# Replacing residues in a minibinder against an MmcB family DNA repair protein

The target is an MmcB family DNA repair protein from Lactobacillaceae.

Target sequence: MKTALTKEIELALIYSTKSKKGVYGALEVTPTKTSYGPGYERCDYVTFGSNSEIVCYEIKVSISDFESKNKQTYLGDKNYLVIPKKLLDDVRKTHKLRSGIGIISYDCGTFKIEKRCSRRNVNISERVALLEGIARAACRELEK

Starting binder: QSLENLADEIKEALKASDASYSSSFASLLTKVMKKLESMSEETKELIEAVIEAYKELIEEAKKQ

All structures and binding outcomes described here are computed, and none has been measured.

## Round 1: N5K/S38E/A49E

The binder's Asn5, Ser38 and Ala49 sit in helices 1, 2 and 3, respectively. Their contacts are unknown, because the model cannot reliably place the starting design on the target.

The variant ranks lower. With three new charged side chains it still has no settled position, so contacts cannot explain the drop.

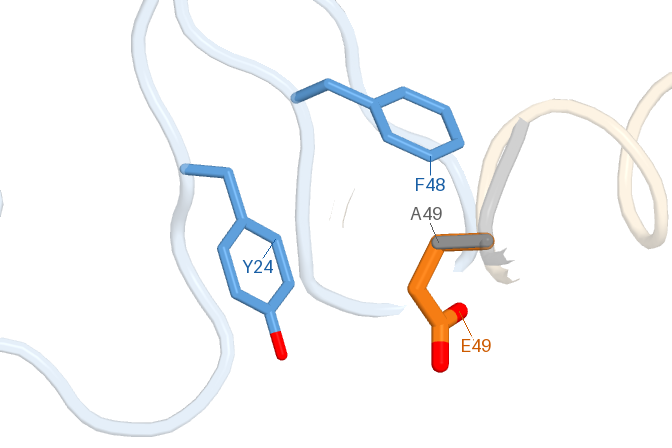
A49E near target Tyr24 and Phe48, with the old side chain in gray, the new one in orange and target residues in blue. Only one of the repeated predictions is pictured each time, with dashes for its possible hydrogen bonds; the description keeps to bonds found in a majority of the models.

## Round 2: S40L/A49L/L57Y

Leucines replace the binder's Ser40, in a loop, and Ala49, while Leu57 in helix 3 becomes tyrosine. None of the old residues has a known partner.

Predicted binding is reduced. The bulkier side chains leave the placement unresolved, and the cause is unclear.

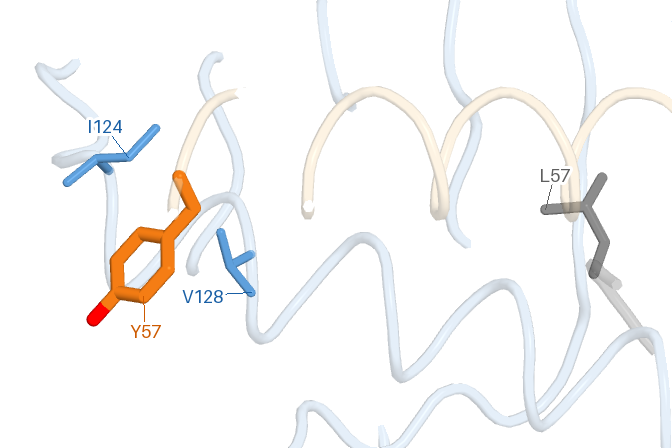
L57Y beside target Ile124 and Val128, with the old binder laid onto the new pose.

## Round 3: S38E/A49E

The two glutamates of round 1 return without N5K, on the same unplaced parent sequence.

This pair comes out behind in the prediction. There are no reliable contacts to read, but the acidic replacements evidently lower the ranking without Lys5.

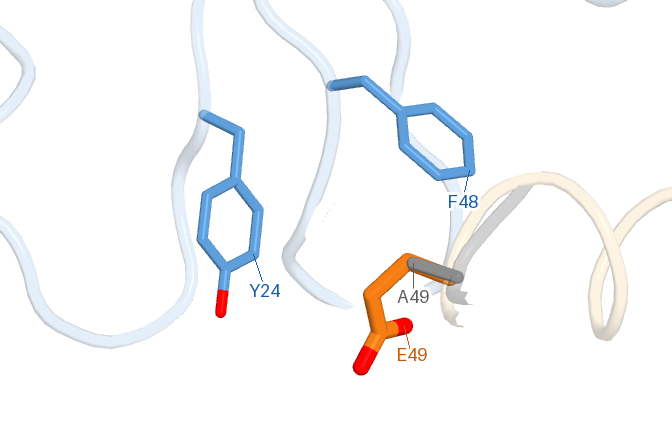
A49E with target Tyr24 and Phe48.

## Round 4: S24I/K35E/L46P

The binder's loop residue Ser24 turns hydrophobic, Lys35 in helix 2 reverses charge, and Leu46 in helix 3 becomes proline. Their original contacts are undefined.

By the model, this variant is less likely to bind, and its position stays uncertain. Proline lacks the backbone NH that a helix uses for hydrogen bonding, so it may distort helix 3.

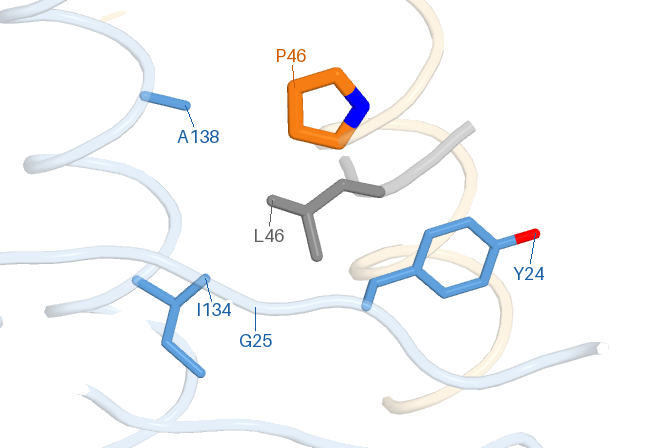
L46P near target Tyr24, Gly25, Ile134 and Ala138.

## Round 5: S38F/Y54E/E56H

The binder's Ser38 gains an aromatic ring, while in helix 3 Tyr54 becomes acidic and Glu56 becomes histidine. No partners can be assigned to the old residues.

The set is predicted to be harmful and yields no dependable complex. Losing Tyr54 might weaken packing among the binder's helices. The starting design remains the parent sequence.

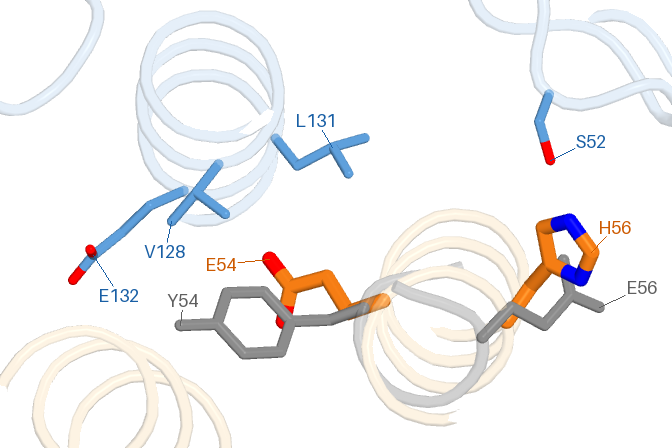
Y54E and E56H with target Ser52, Val128, Leu131 and Glu132.

## Round 6: S2K/L28I/E48L

Each binder helix receives a replacement, at Ser2, Leu28 and Glu48, all without established contacts.

Predicted binding is improved, and the binder now takes a defined position. Ile28 rests against target Glu132, Ala135 and Arg136, while Lys2 and Leu48 make no lasting contact with the target. Isoleucine branches closer to the backbone than leucine and may fit this helical surface better, although the other replacements could act indirectly. All three enter the parent sequence.

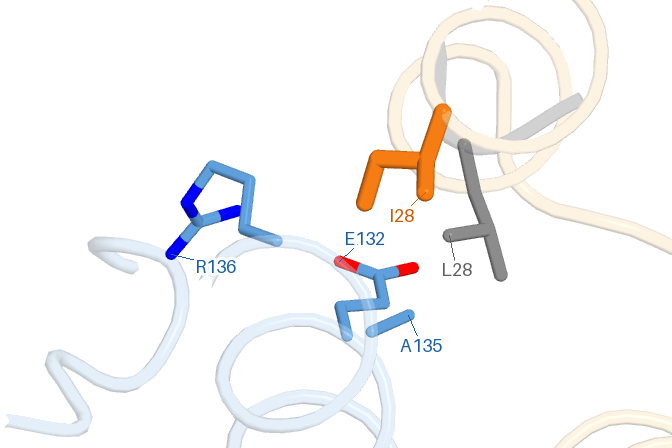
L28I against target Glu132, Ala135 and Arg136.

## Round 7: F25H/I28L/A49L

In helix 2, the binder's Phe25 and Ile28 both touch target Glu132, with Ile28 also reaching Ala135 and Arg136. Binder Ala49 lies against target Tyr24 and Phe48.

The variant ranks far lower and can no longer be placed reliably. Undoing L28I, making position 25 more polar and crowding the target's rings with Leu49 are all plausible causes.

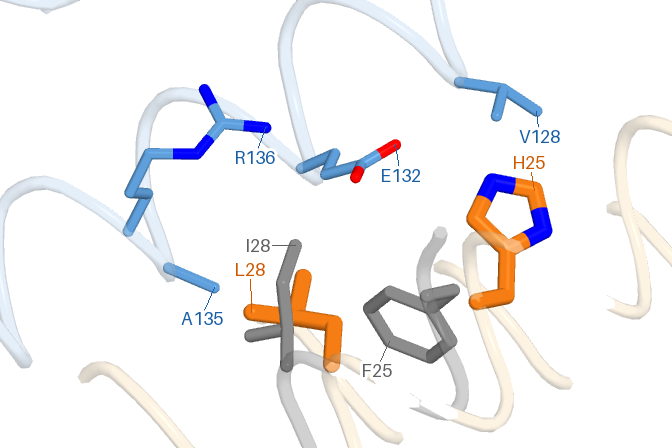
I28L and F25H with target Val128, Glu132, Ala135 and Arg136.

## Round 8: M39Y/A49E

The binder's Met39, in the loop after helix 2, touches target Leu142. Ala49 faces the target's Tyr24 and Phe48.

Predicted binding is sharply reduced, with no trustworthy pose. A likely reason is that glutamate puts a charge against aromatic rings where a methyl group had fitted, though this round cannot separate the two replacements.

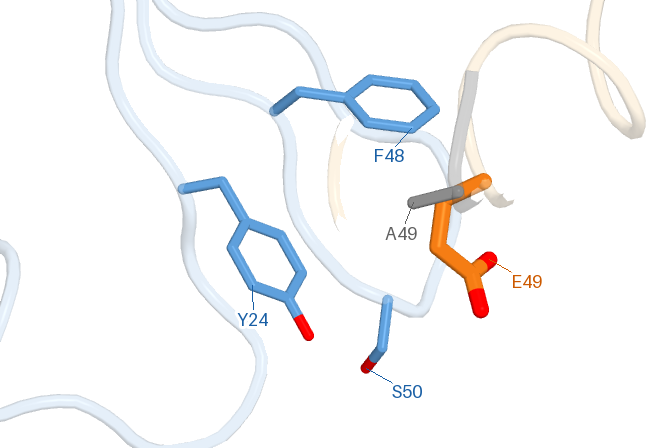
A49E near target Tyr24, Phe48 and Ser50.

## Round 9: E12A/M39Y/A49E

The same pair is joined by a replacement of binder Glu12, a helix 1 residue with no consistent target partner.

This variant comes out far behind in the prediction and lacks a defined interface. Removing an acid elsewhere does not rescue the pair, which fits a local problem at Glu49.

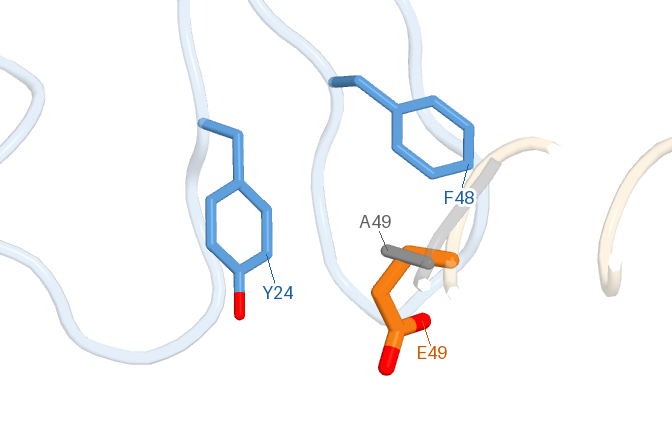
A49E beside target Tyr24 and Phe48.

## Round 10: F25R/E45V/L57W

Binder Phe25 contacts target Glu132, and Glu45 in helix 3 leans on target Tyr24. Binder Leu57 nestles among the target's Ile124, Arg127 and Val128.

The model finds the variant much less likely to bind and cannot settle its position. Tryptophan may be too large for the leucine's site, and any attraction between Arg25 and target Glu132 appears insufficient to compensate.

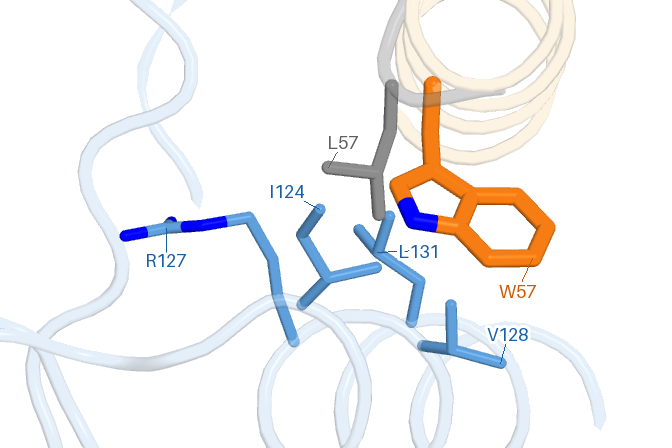
L57W among target Ile124, Arg127, Val128 and Leu131, with the variant laid onto the earlier design's pose.

## Round 11: S24V/E45S/L57F

The binder's Ser24 hydrogen-bonds to target Glu132. Glu45 touches target Tyr24, and Leu57 meets target Ile124, Arg127 and Val128.

The combination is predicted to be very harmful, and the interface becomes uncertain. As in round 10, position 45 is shortened and position 57 turns aromatic, so either could be responsible.

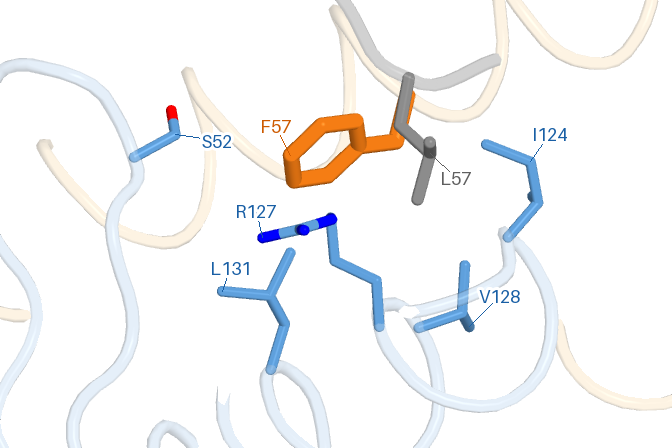
L57F with target Ser52, Ile124, Arg127, Val128 and Leu131.

## Round 12: M39K/L46E/V50Y

Binder Met39 touches target Leu142. In helix 3, Leu46 covers target Tyr24, Ile134 and Ala138, and Val50 covers target Phe48, Leu131 and Ile134.

The variant ranks much lower, without a credible placement. This part of the target is largely hydrophobic, so the new charges probably lose water without gaining partners, and tyrosine may overfill the valine's space.

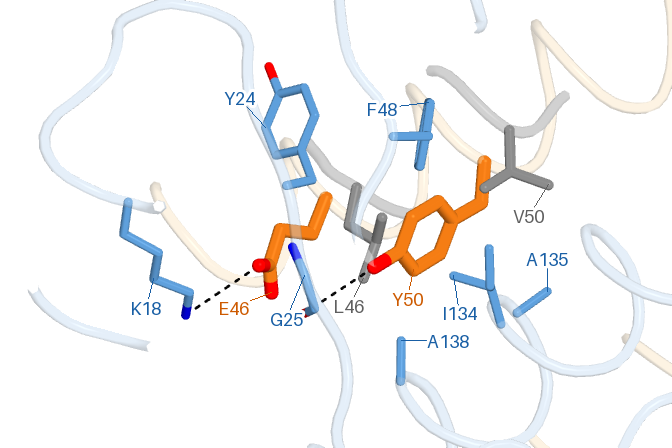
V50Y and L46E with target Lys18, Tyr24, Gly25, Phe48, Ile134, Ala135 and Ala138.

## Round 13: I28V/E45V/L46F

Binder Ile28 sits on target Glu132, Ala135 and Arg136. Glu45 and Leu46 share target Tyr24, and Leu46 also reaches target Ile134 and Ala138.

Predicted binding is greatly reduced, leaving no dependable contacts. All the new side chains are nonpolar, so shape may be the issue: Val28 has less reach, and Phe46 needs more room. Losing Glu45 could also contribute.

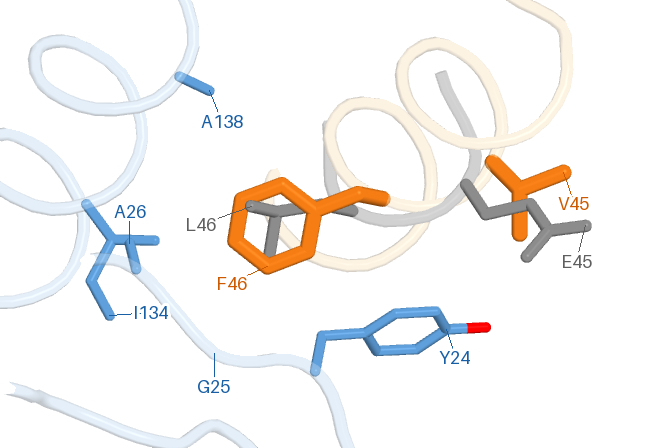
L46F and E45V near target Tyr24, Gly25, Ala26, Ile134 and Ala138.

## Round 14: S24V/F25M/M39Y

The binder's Ser24 hydrogen-bonds to target Glu132, Phe25 lies against that same residue, and Met39 touches target Leu142.

The variant comes out far ahead in the prediction. Val24 trades the hydrogen bond for packing against Glu132, and the flexible Met25 reaches target Leu131 as well as Glu132. Tyr39 spreads across target Cys139, Glu141 and Leu142. Nearby, binder Ser38 now meets Leu142 and binder Ser40 hydrogen-bonds to Glu141, including through the backbone, while binder Val32 loses touch with Cys139.

The broad tyrosine ring may seat the loop on the end of the target helix, but no single replacement can be credited. All three join the parent sequence. Their success also shifts suspicion away from M39Y in rounds 8 and 9, and from S24V in round 11.

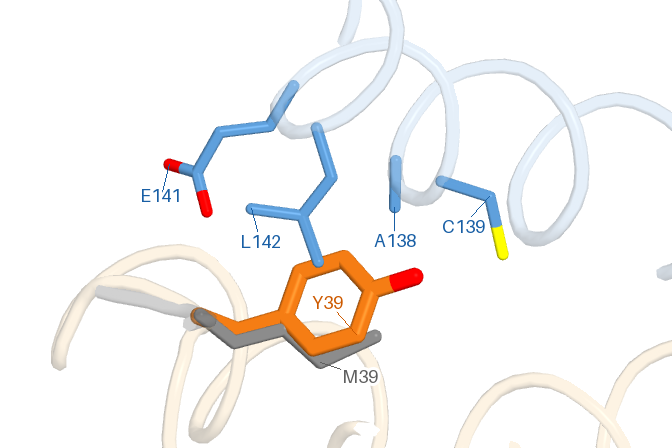
M39Y with target Ala138, Cys139, Glu141 and Leu142.

## Round 15: S38E/A49E

The glutamate pair is applied to the new parent sequence, where Ser38 touches target Leu142 and Ala49 touches target Tyr24 and Phe48.

The result is far less likely to bind, by the model, and has no clear pose. Both charges would face largely nonpolar partners, a plausible mismatch.

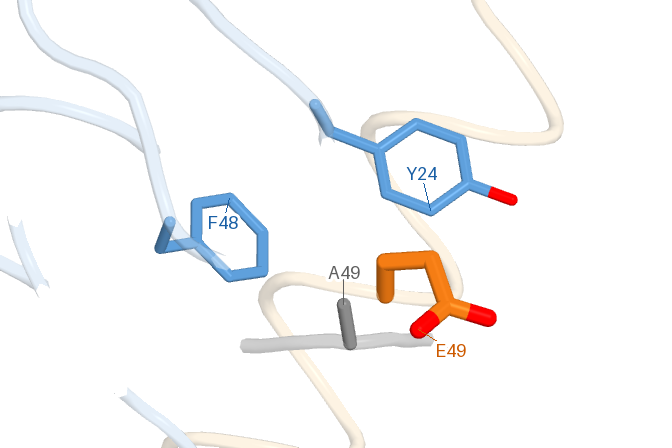
A49E shown with target Tyr24 and Phe48.

## Round 16: S38A/Y39E/L57S

Binder Ser38 meets target Leu142, Tyr39 spans target Cys139, Glu141 and Leu142, and Leu57 rests on target Arg127 and Val128.

These replacements are predicted to be strongly harmful, and the placement is lost. Glu39 gives up the ring and may repel target Glu141, while serine is probably too small and polar to stand in for Leu57.

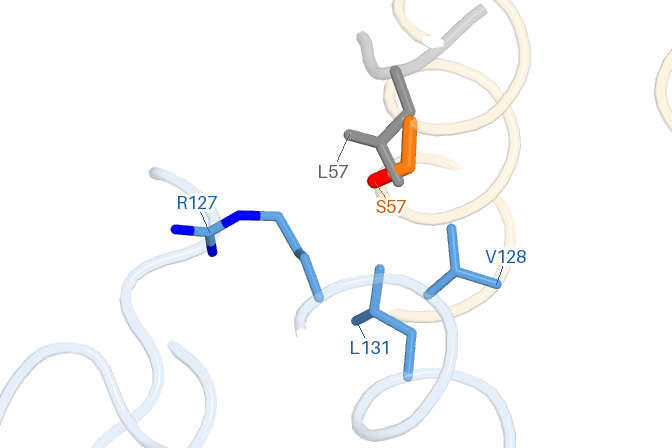
L57S near target Arg127, Val128 and Leu131.

## Round 17: Y21I/M25L

The binder's loop residue Tyr21 only grazes target Ile124 and Val128. Met25 lies against target Leu131 and Glu132.

The pair ranks far lower, with no reliable complex. Branched leucine may be unable to follow methionine's path across the target, though this round alone cannot assign the loss.

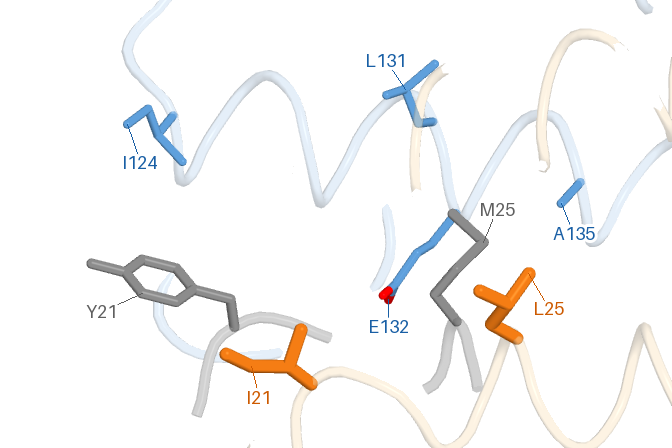
M25L and Y21I with target Ile124, Leu131, Glu132 and Ala135.

## Round 18: Q1N/Y21I

Binder Tyr21, in light contact with target Ile124 and Val128, again becomes isoleucine. The other replacement shortens Gln1, which has no regular target partner.

The pair is predicted to be helpful and enters the parent sequence. Ile21 just brushes target Val128 and Asn1 forms no stable contact, so the interface does not explain the gain. Comparison with round 17 points to M25L as the likely liability there.

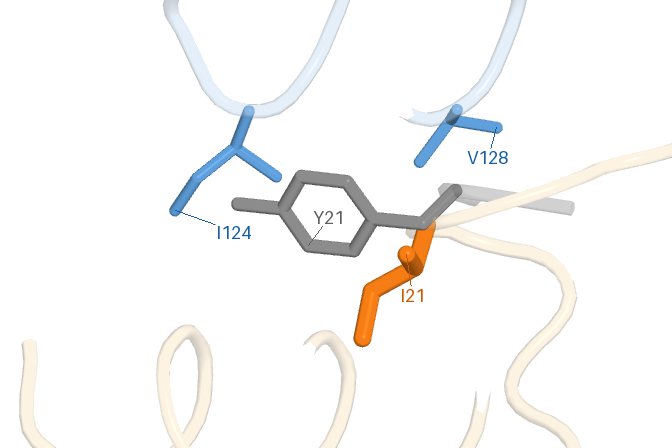
Y21I beside target Ile124 and Val128.

## Round 19: T43I/E56Y/L57Q

In binder helix 3, Thr43 touches target Ala138 and Glu141 and hydrogen-bonds to the latter. Glu56 hydrogen-bonds to target Ser52, and Leu57 contacts target Ile124, Arg127 and Val128.

Predicted binding is heavily reduced, and the pose becomes unreliable. Isoleucine lacks threonine's hydroxyl, tyrosine may not preserve the bond to Ser52, and glutamine makes a hydrophobic contact polar. Any of these could matter.

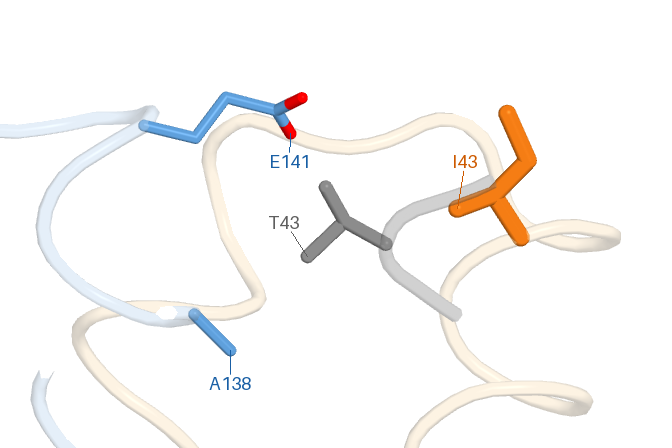
T43I near target Ala138 and Glu141, with the variant laid onto the earlier design's pose.

## The final design: Q1N/S2K/Y21I/S24V/F25M/L28I/M39Y/E48L

The best design is that of round 18, which also carries the replacements from rounds 6 and 14. It ranks far higher than the start, and its interface is predicted with confidence.

Final binder: NKLENLADEIKEALKASDASISSVMASILTKVMKKLESYSEETKELILAVIEAYKELIEEAKKQ

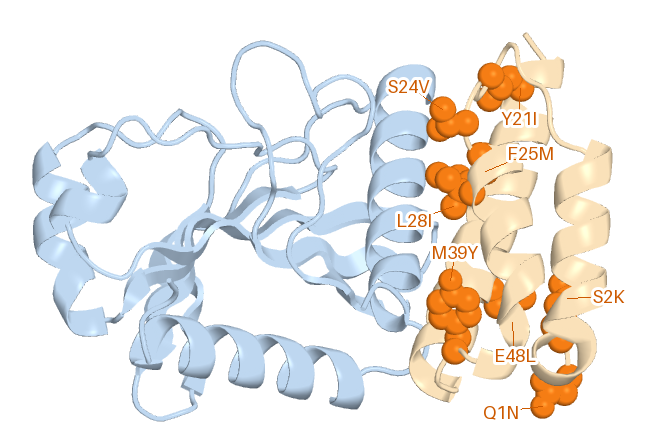
The whole final complex, with the target in pale blue, the binder in pale orange and side chains that differ from the start as orange spheres.

## What this target wants from a binder

The predictions favor a helix 3 face of small to medium nonpolar side chains. Binder Leu46, Ala49, Val50 and Ala53 cover the target's Tyr24, Phe48, Leu131, Ile134 and Ala138, and Leu57 extends that face to target Ile124, Arg127 and Val128. On helix 2, they favor flexible methionine at position 25 and isoleucine at 28, both packed around target Glu132. In the following loop, the preferred designs lay a tyrosine at 39 across the end of the target helix.

Polar contacts border this surface in the model. Binder Ser22 hydrogen-bonds to target Glu132, Ser40 and Thr43 to target Glu141, and Glu56 to target Ser52, while binder Glu42 forms a salt bridge with target Lys18.

Because the replacements come in groups, the warnings are inferences. The predictions favor avoiding charges at binder positions 38, 39, 46 and 49, proline in helix 3, leucine or polar residues at 25, and shorter side chains at 45. They also argue against extra bulk at 46, 49 and 50, and against aromatic or polar substitutes for Leu57.